# Nanobody mutations at a glutamine amidotransferase interface

The target is a glutamine amidotransferase: MPAAPSALRLAVVEVTRSRPHDSAYHSYIDLLNSRVVREAEAQGYSVSRIAAADVGAEALLESTRDADAIVVMGGEDIAPRFYGGASEYPSQGRHFEVADEAQIALVRRAVETSTPLLGICRGLQIINVALGGTLVQDIGTETIHKNLDVPVDETMAGHDVAVRASSRLAATLGASVVVQSAHHQAVDALGSGLVVVATAADGLPEAVEHVSAPIIGIQWHPEDPGAPVGQLELLLAALHRDEALAA

The starting binder is a nanobody, numbered sequentially along its chain: QVQLVESGGGSVQAGGSLRLSCAASGSISSFYAVGWFRQAPGKEREGVAALNLDFDIAYYADSVKGRFTVSLDNAKNTVYLQMNSLKPEDTALYYCAALREYRAGPFKEDRADYWGQGTQVTVSA

Predicted structure:
Amino acid sequence: MPAAPSALRLAVVEVTRSRPHDSAYHSYIDLLNSRVVREAEAQGYSVSRIAAADVGAEALLESTRDADAIVVMGGEDIAPRFYGGASEYPSQGRHFEVADEAQIALVRRAVETSTPLLGICRGLQIINVALGGTLVQDIGTETIHKNLDVPVDETMAGHDVAVRASSRLAATLGASVVVQSAHHQAVDALGSGLVVVATAADGLPEAVEHVSAPIIGIQWHPEDPGAPVGQLELLLAALHRDEALAA
Amino acid sequence: QVQLVESGGGSVQAGGSLRLSCAASGSISSFYAVGWFRQAPGKEREGVAALNLDFDIAYYADSVKGRFTVSLDNAKNTVYLQMNSLKPEDTALYYCAALREYRAGPFKEDRADYWGQGTQVTVSA
């Protein structure tokens, strides 16, 4: 009798497991991160959930060395020094520079080793910054990309994105996708090896792919409870399609 | 070396229609975006409409939304601006402009790499 194949190992990497001064935000972020973990487990992954600020770059890189795929979750703004931005900017949030440094290192290694990686919201921005790109530090208050002046669990705004037909993302989700968004920053100059594969009606980039490594970033939240049914499931399945078949 | 040439301007009564053309000497599909700007006498030049060529998404100024349509005919290397329900306020010199490479956000005047010479549109009351 042949042995059953080992479960594929997925690392879900978040910023921090502790936000004592921002309990409503922490609870909502934990809900979002937990939905990714639960769906990945339902698909048969062996999931490790790791907080980059809590463990630091060395431990993050070591604990993910043998991961078959990686998801970099949403969270706080990237500190400006990592992309040469202004030190102060409108609607500036809290920074976790230890997480920034660790997640940047993780993306760079994933590109070098061709490790499948999905970046969600902040995760897209980390992908861009890791490869030398920059960010729009605040997209302003007249935006389709979030609801304003509401409780944190009501910030998600629905809108359409157009997806480049030739992209891996379009093969997964189609060329026109309805998404749930909550972000005040966006990709500006692209990092090396990245192409924009989705855009919103106002011209803001919504997704990037790496030209040669299996790295995809999306600016929206497929893990939000209000997201279209099956969207998160399809993205996680596509992340490991080749590895699942080979097992 | 790319040149942009506008045509199709003229005079029309309010409520009328005109179609502007922007022809390119090189491949228009090589641009990230192509857009239309206008400048009335004594006013600053303003964006009217733009077409993102990578995603085939059109943008419109609020003042023209629902009345103007931008489109591409790739075989003719031409971008069109169909202007319907014209108003005297639409009277201006209309320019075609192109952006060579990706930039985040809407196609703004300060991002254009190439400009046409302009074509006059006059809308009488």

All structures and effects described here are a model's predictions, unverified by experiment.

## CDR3 and the target loop around G203

Is the P106K mutant predicted to weaken or strengthen the binder's association with the target? Weaken it. The original proline, in CDR3, only grazes target D202, yet with lysine there the model finds no reliable way to dock the binder. So light a contact does not explain the loss.

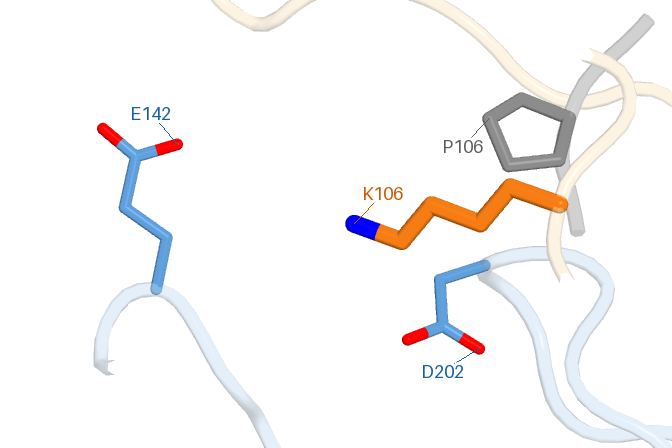
P106K near target E142 and D202, with the old side chain in gray, the new one in orange and target residues in blue. Only one of the repeated predictions is pictured each time, with dashes for its possible hydrogen bonds; the text follows the consensus of the predictions, so the two can differ.

Is Y102K/G105S/P106S expected to disrupt the association? Yes, it weakens, and the binding pose becomes uncertain. In the running best, binder Y102 lies against target L190, V196 and P205 and hydrogen-bonds to the D188 backbone, while binder G105 makes a backbone hydrogen bond with target G203. Lysine may suit that largely nonpolar patch poorly, but either serine could also be responsible.

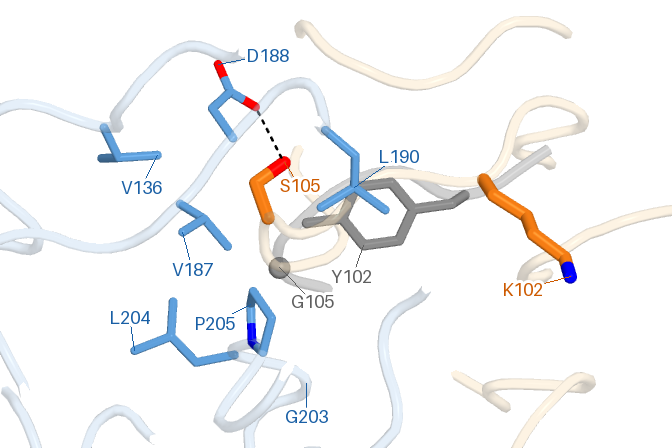
Y102K/G105S with target D188, L190, G203 and P205.

## CDR2 and the target strands

Would you agree that D54F/F55E/G105S is predicted to bind better than the running best? No, it binds worse in the model, with no dependable pose. Binder D54 forms a salt bridge with target R164, and F55 rests on target A162–R164 and the V196–T199 strand. The mutant removes the bridging charge and puts a carboxylate where a hydrophobic ring sat. Both are plausible costs, inseparable here from G105S.

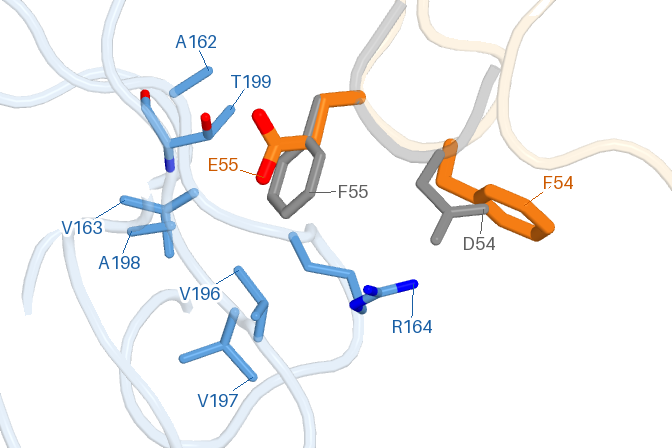
D54F/F55E laid onto the earlier pose, with target A162–R164 and V196–T199.

Does F55V/Y102M/A104W weaken or strengthen the modelled association? It weakens it, and no convincing pose emerges. Valine and methionine stay hydrophobic but lack the flat faces of the binder rings they replace. Tryptophan brings far more bulk to the place where binder A104 meets target P205. Greasiness alone is probably not enough without a matching shape.

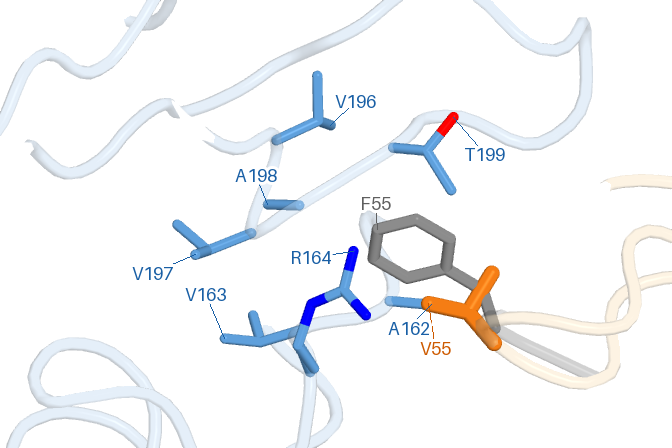
F55V laid onto the earlier pose, with target A162–R164 and V196–T199.

## The two CDR loops together

Does P106Y disrupt the predicted association? No, it promotes it, and this mutant becomes the running best. The tyrosine only brushes target G203, much as proline brushed D202, so the benefit may come from nearby adjustments. Binder R103 gains a salt bridge with target D188, and Y102 settles against target V187 and D188, giving up its hydrogen bond to the D188 backbone. Binder I57 and A104 ease away from target A162 and P205, respectively.

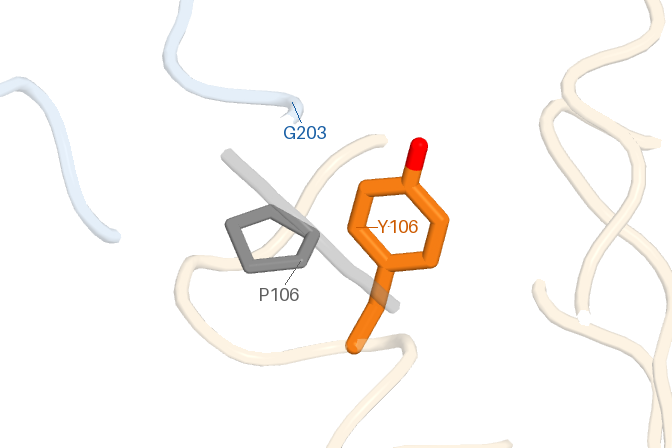
P106Y beside target G203, with the old binder laid onto the new pose.

F55Y/I57M/Y106L is predicted to outdo the running best: agree or disagree? Disagree; it fares far worse and cannot be placed with confidence. Binder I57 only skims target A162 and T199, so it has little contact to lose. F55Y adds a hydroxyl to a closely packed ring, and Y106L removes the newly acquired tyrosine. The blame cannot be divided among them.

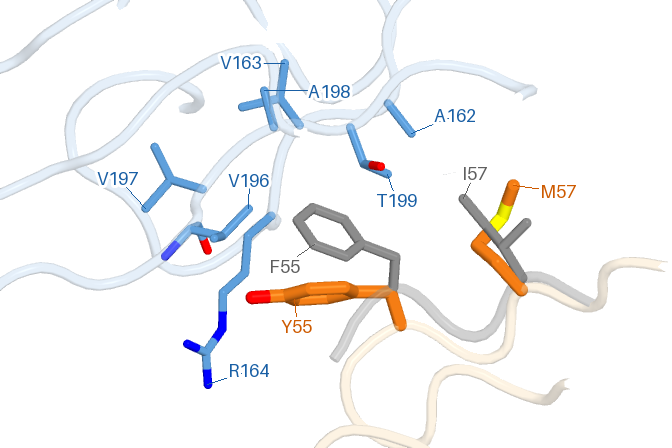
F55Y/I57M laid onto the earlier pose, with target A162–R164 and V196–T199.

Should F55I/Y102R/R103Y weaken or strengthen the association, according to the model? It weakens it greatly, leaving no trustworthy pose. Branched isoleucine replaces the binder's ring on the target strands. Arginine brings a charge to where Y102 covered target L190, V196 and P205, and tyrosine at 103 cannot keep the salt bridge with target D188. Any of these could be costly.

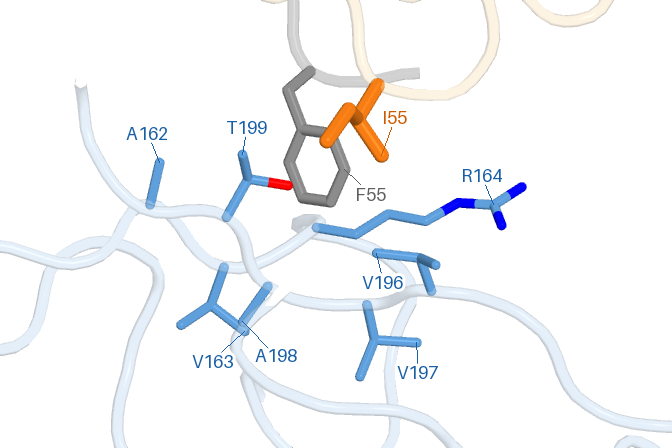
F55I with target A162–R164 and V196–T199.

Is L99F/Y102P/K108R predicted to disrupt the association? No, association improves, and these CDR3 mutations are carried forward. Binder P102 keeps only target V196 from the tyrosine's broad footprint and loses the hydrogen bond to the V187 backbone. Binder R108 reaches target V136, whereas lysine had no lasting contact, and position 99 has none before or after. Binder Y106 also presses closer to target G203, though F55 loses target A162.

Proline may help by stiffening the loop, but no mutant isolates its contribution.

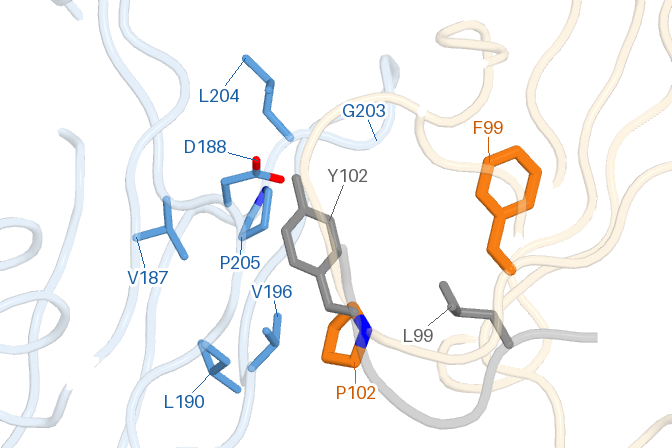
L99F/Y102P with target V187, D188, L190, V196 and P205.

## CDR3 near target V136, D188 and G203

Is it fair to say that A58T/G105L/A112Y is a better predicted binder than the running best? No, it is much worse. Binder L105 reaches target V136, where glycine only skirted D202–L204. In CDR2, T58 lightly touches target A201, while binder position 112 makes no stable contact either way. Binder R103 and R111 both stop packing against target D188, which may outweigh the new hydrophobic contact.

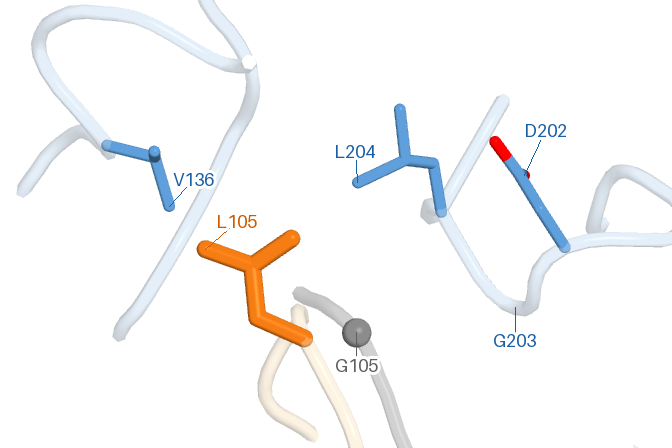
G105L with target V136 and D202–L204.

Does G105L/R111D/A112Y weaken or strengthen the computed association? It strengthens it greatly, making this the running best. Binder L105 again meets target V136, and Y112 has no steady contact. Binder P102 gains target L190 and R103 gains A189, while Y59 loses A201.

The charges do not explain the gain. Binder D111 replaces a salt bridge to target D188 with a like-charge pairing, and binder D62 comes near target E142, also acidic. Since the previous mutant shares G105L/A112Y, the gap between them comes from adding R111D, omitting A58T, or both.

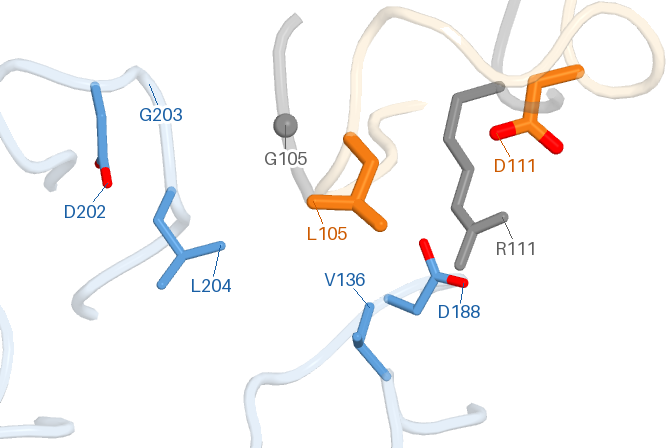
G105L/R111D with target V136, D188 and D202–L204.

Does Y106G disrupt the association in the model? Yes, severely. By now binder Y106 both leans on target G203 and hydrogen-bonds to its backbone, and glycine does neither. Binder L105 shifts from target V136 to G203, while P102 and A104 lose target V196 and P205. The tyrosine seems to hold its CDR3 neighbors in position, which a flexible glycine is poorly equipped to do.

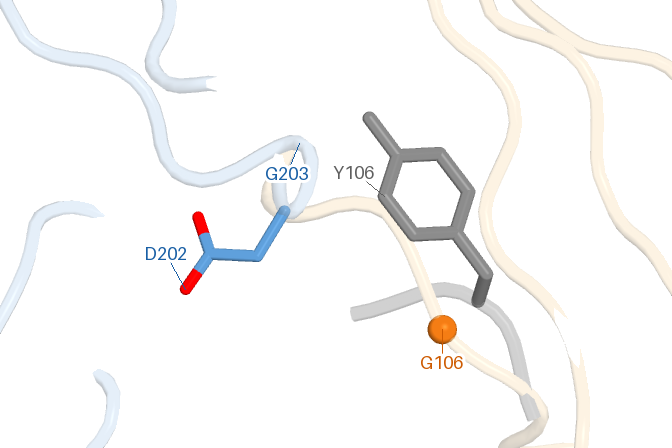
Y106G with target D202 and G203.

## The patch around target V196

Y32F/D54G/P102A should bind better than the running best in the prediction: agree or disagree? Disagree; it is far worse. In CDR1, F32 loses the tyrosine's faint contact with target V196 and T199. Binder G54 cannot form the salt bridge with target R164, and A102 keeps target L190 but loses V196. The bridge from binder R103 to target D188 also disappears. The losses probably add up, though none is tested alone.

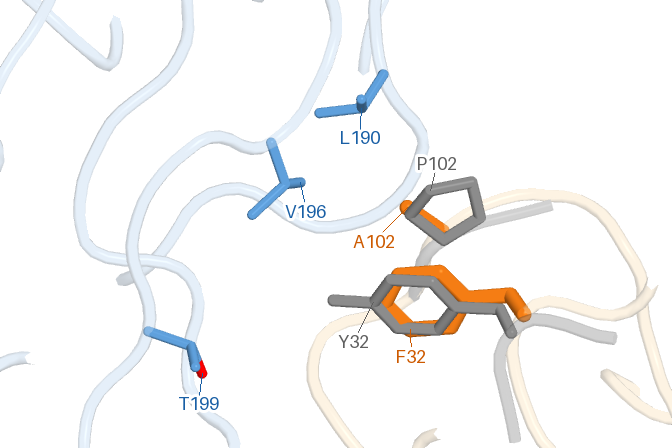
Y32F/P102A with target L190, V196 and T199.

Is P102F expected to weaken or strengthen the association? Weaken it. The binder's phenylalanine keeps proline's contacts with target L190 and V196 and adds D188 and P205, so lost contacts are not the explanation. Proline's constraint on the backbone may be worth more here than a larger footprint.

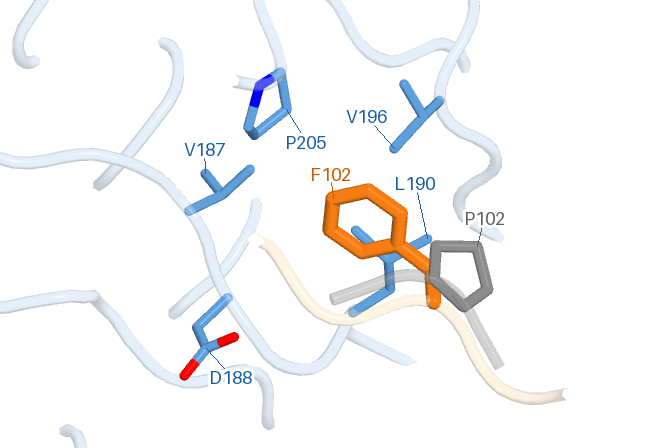
P102F with target D188, L190, V196 and P205.

Does F55Q disrupt the computed association? Yes, badly, and the model no longer settles on a pose. Binder F55 lies on target R164 and V196–T199, and polar, flexible glutamine is a poor substitute for its flat nonpolar face. This mutation stands alone, so it supports the suspicion that replacing F55 also hurt the earlier combinations.

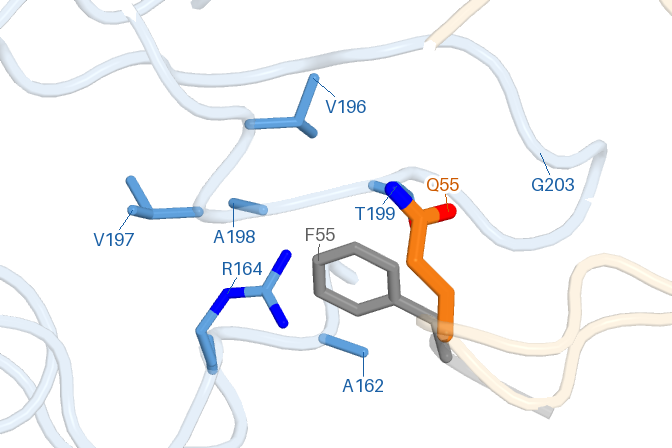
F55Q laid onto the earlier pose, with target R164 and V196–T199.

## Along the target's A200–P205 loop

Would you agree that L105Y/Y106P/E109P is predicted to beat the running best? No, it binds worse in the model. Binder Y105 keeps target V136 and adds L204, but P106 loses both the packing and the hydrogen bond at target G203. Binder position 109 has no lasting contact before or after, and A104 leaves target P205. Losing Y106 is a likely cause, given the Y106G result.

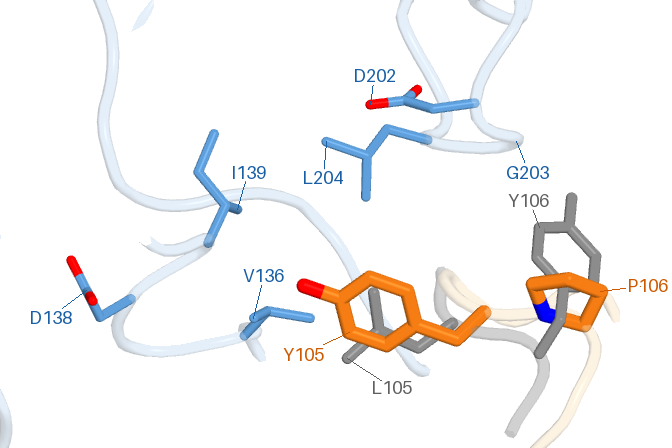
L105Y/Y106P with target V136 and D202–L204.

Does I57W weaken or strengthen the predicted association? It weakens it sharply. Binder I57 only grazes target T199–G203, whereas tryptophan packs against A162, A200 and A201 and hydrogen-bonds to T199. Across the interface, however, binder R103 loses its salt bridge with target D188. The bulky ring may gain its local contacts by nudging the binder out of a better overall fit.

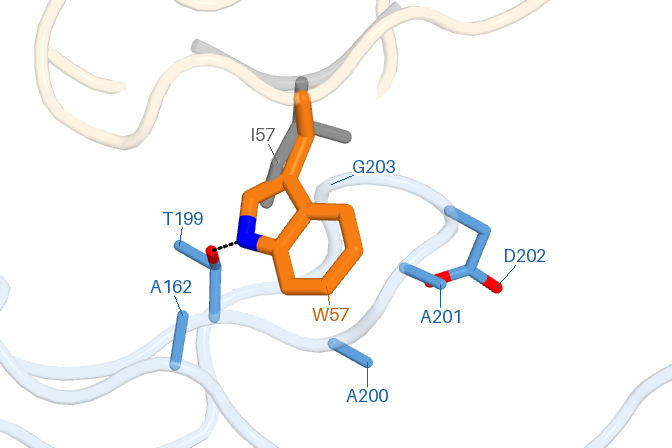
I57W with target A162 and T199–G203.

## What this target wants from a binder

The best design carries L99F/Y102P/G105L/P106Y/K108R/R111D/A112Y. It has a confidently modelled interface and is predicted to bind far better than the start.

Its sequence is: QVQLVESGGGSVQAGGSLRLSCAASGSISSFYAVGWFRQAPGKEREGVAALNLDFDIAYYADSVKGRFTVSLDNAKNTVYLQMNSLKPEDTALYYCAAFREPRALYFREDDYDYWGQGTQVTVSA

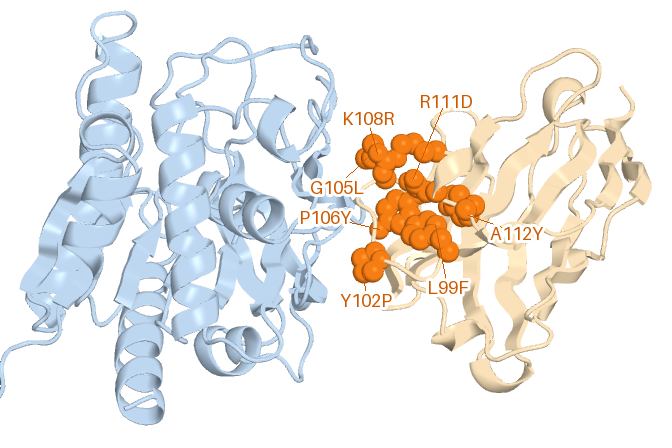
The final complex, with the target in pale blue, the binder in pale orange and the side chains that differ from the start as orange spheres.

In the binder's CDR2, the predictions favor phenylalanine at 55, lying on target R164 and V196–T199. Every mutant that replaces it loses a reliable pose. They also favor keeping an acid at 54 to pair with target R164, although that position changes only in combinations.

In CDR3, they favor a compact, rigid proline at 102 against target L190 and V196, and tyrosine at 106 against G203. The best design also has leucine at 105 on target V136 and a small alanine at 104 between D188 and P205. Its arginines at 103 and 108 form salt bridges with target D188. Binder F99, D111 and Y112 arrive with other mutations, so their individual worth is unknown.

The predictions argue against replacing binder F55 or Y106, putting tryptophan at 57 or phenylalanine at 102, and making changes that break the bridge from R103 to target D188. Extra contacts from a larger side chain do not by themselves mean better predicted binding.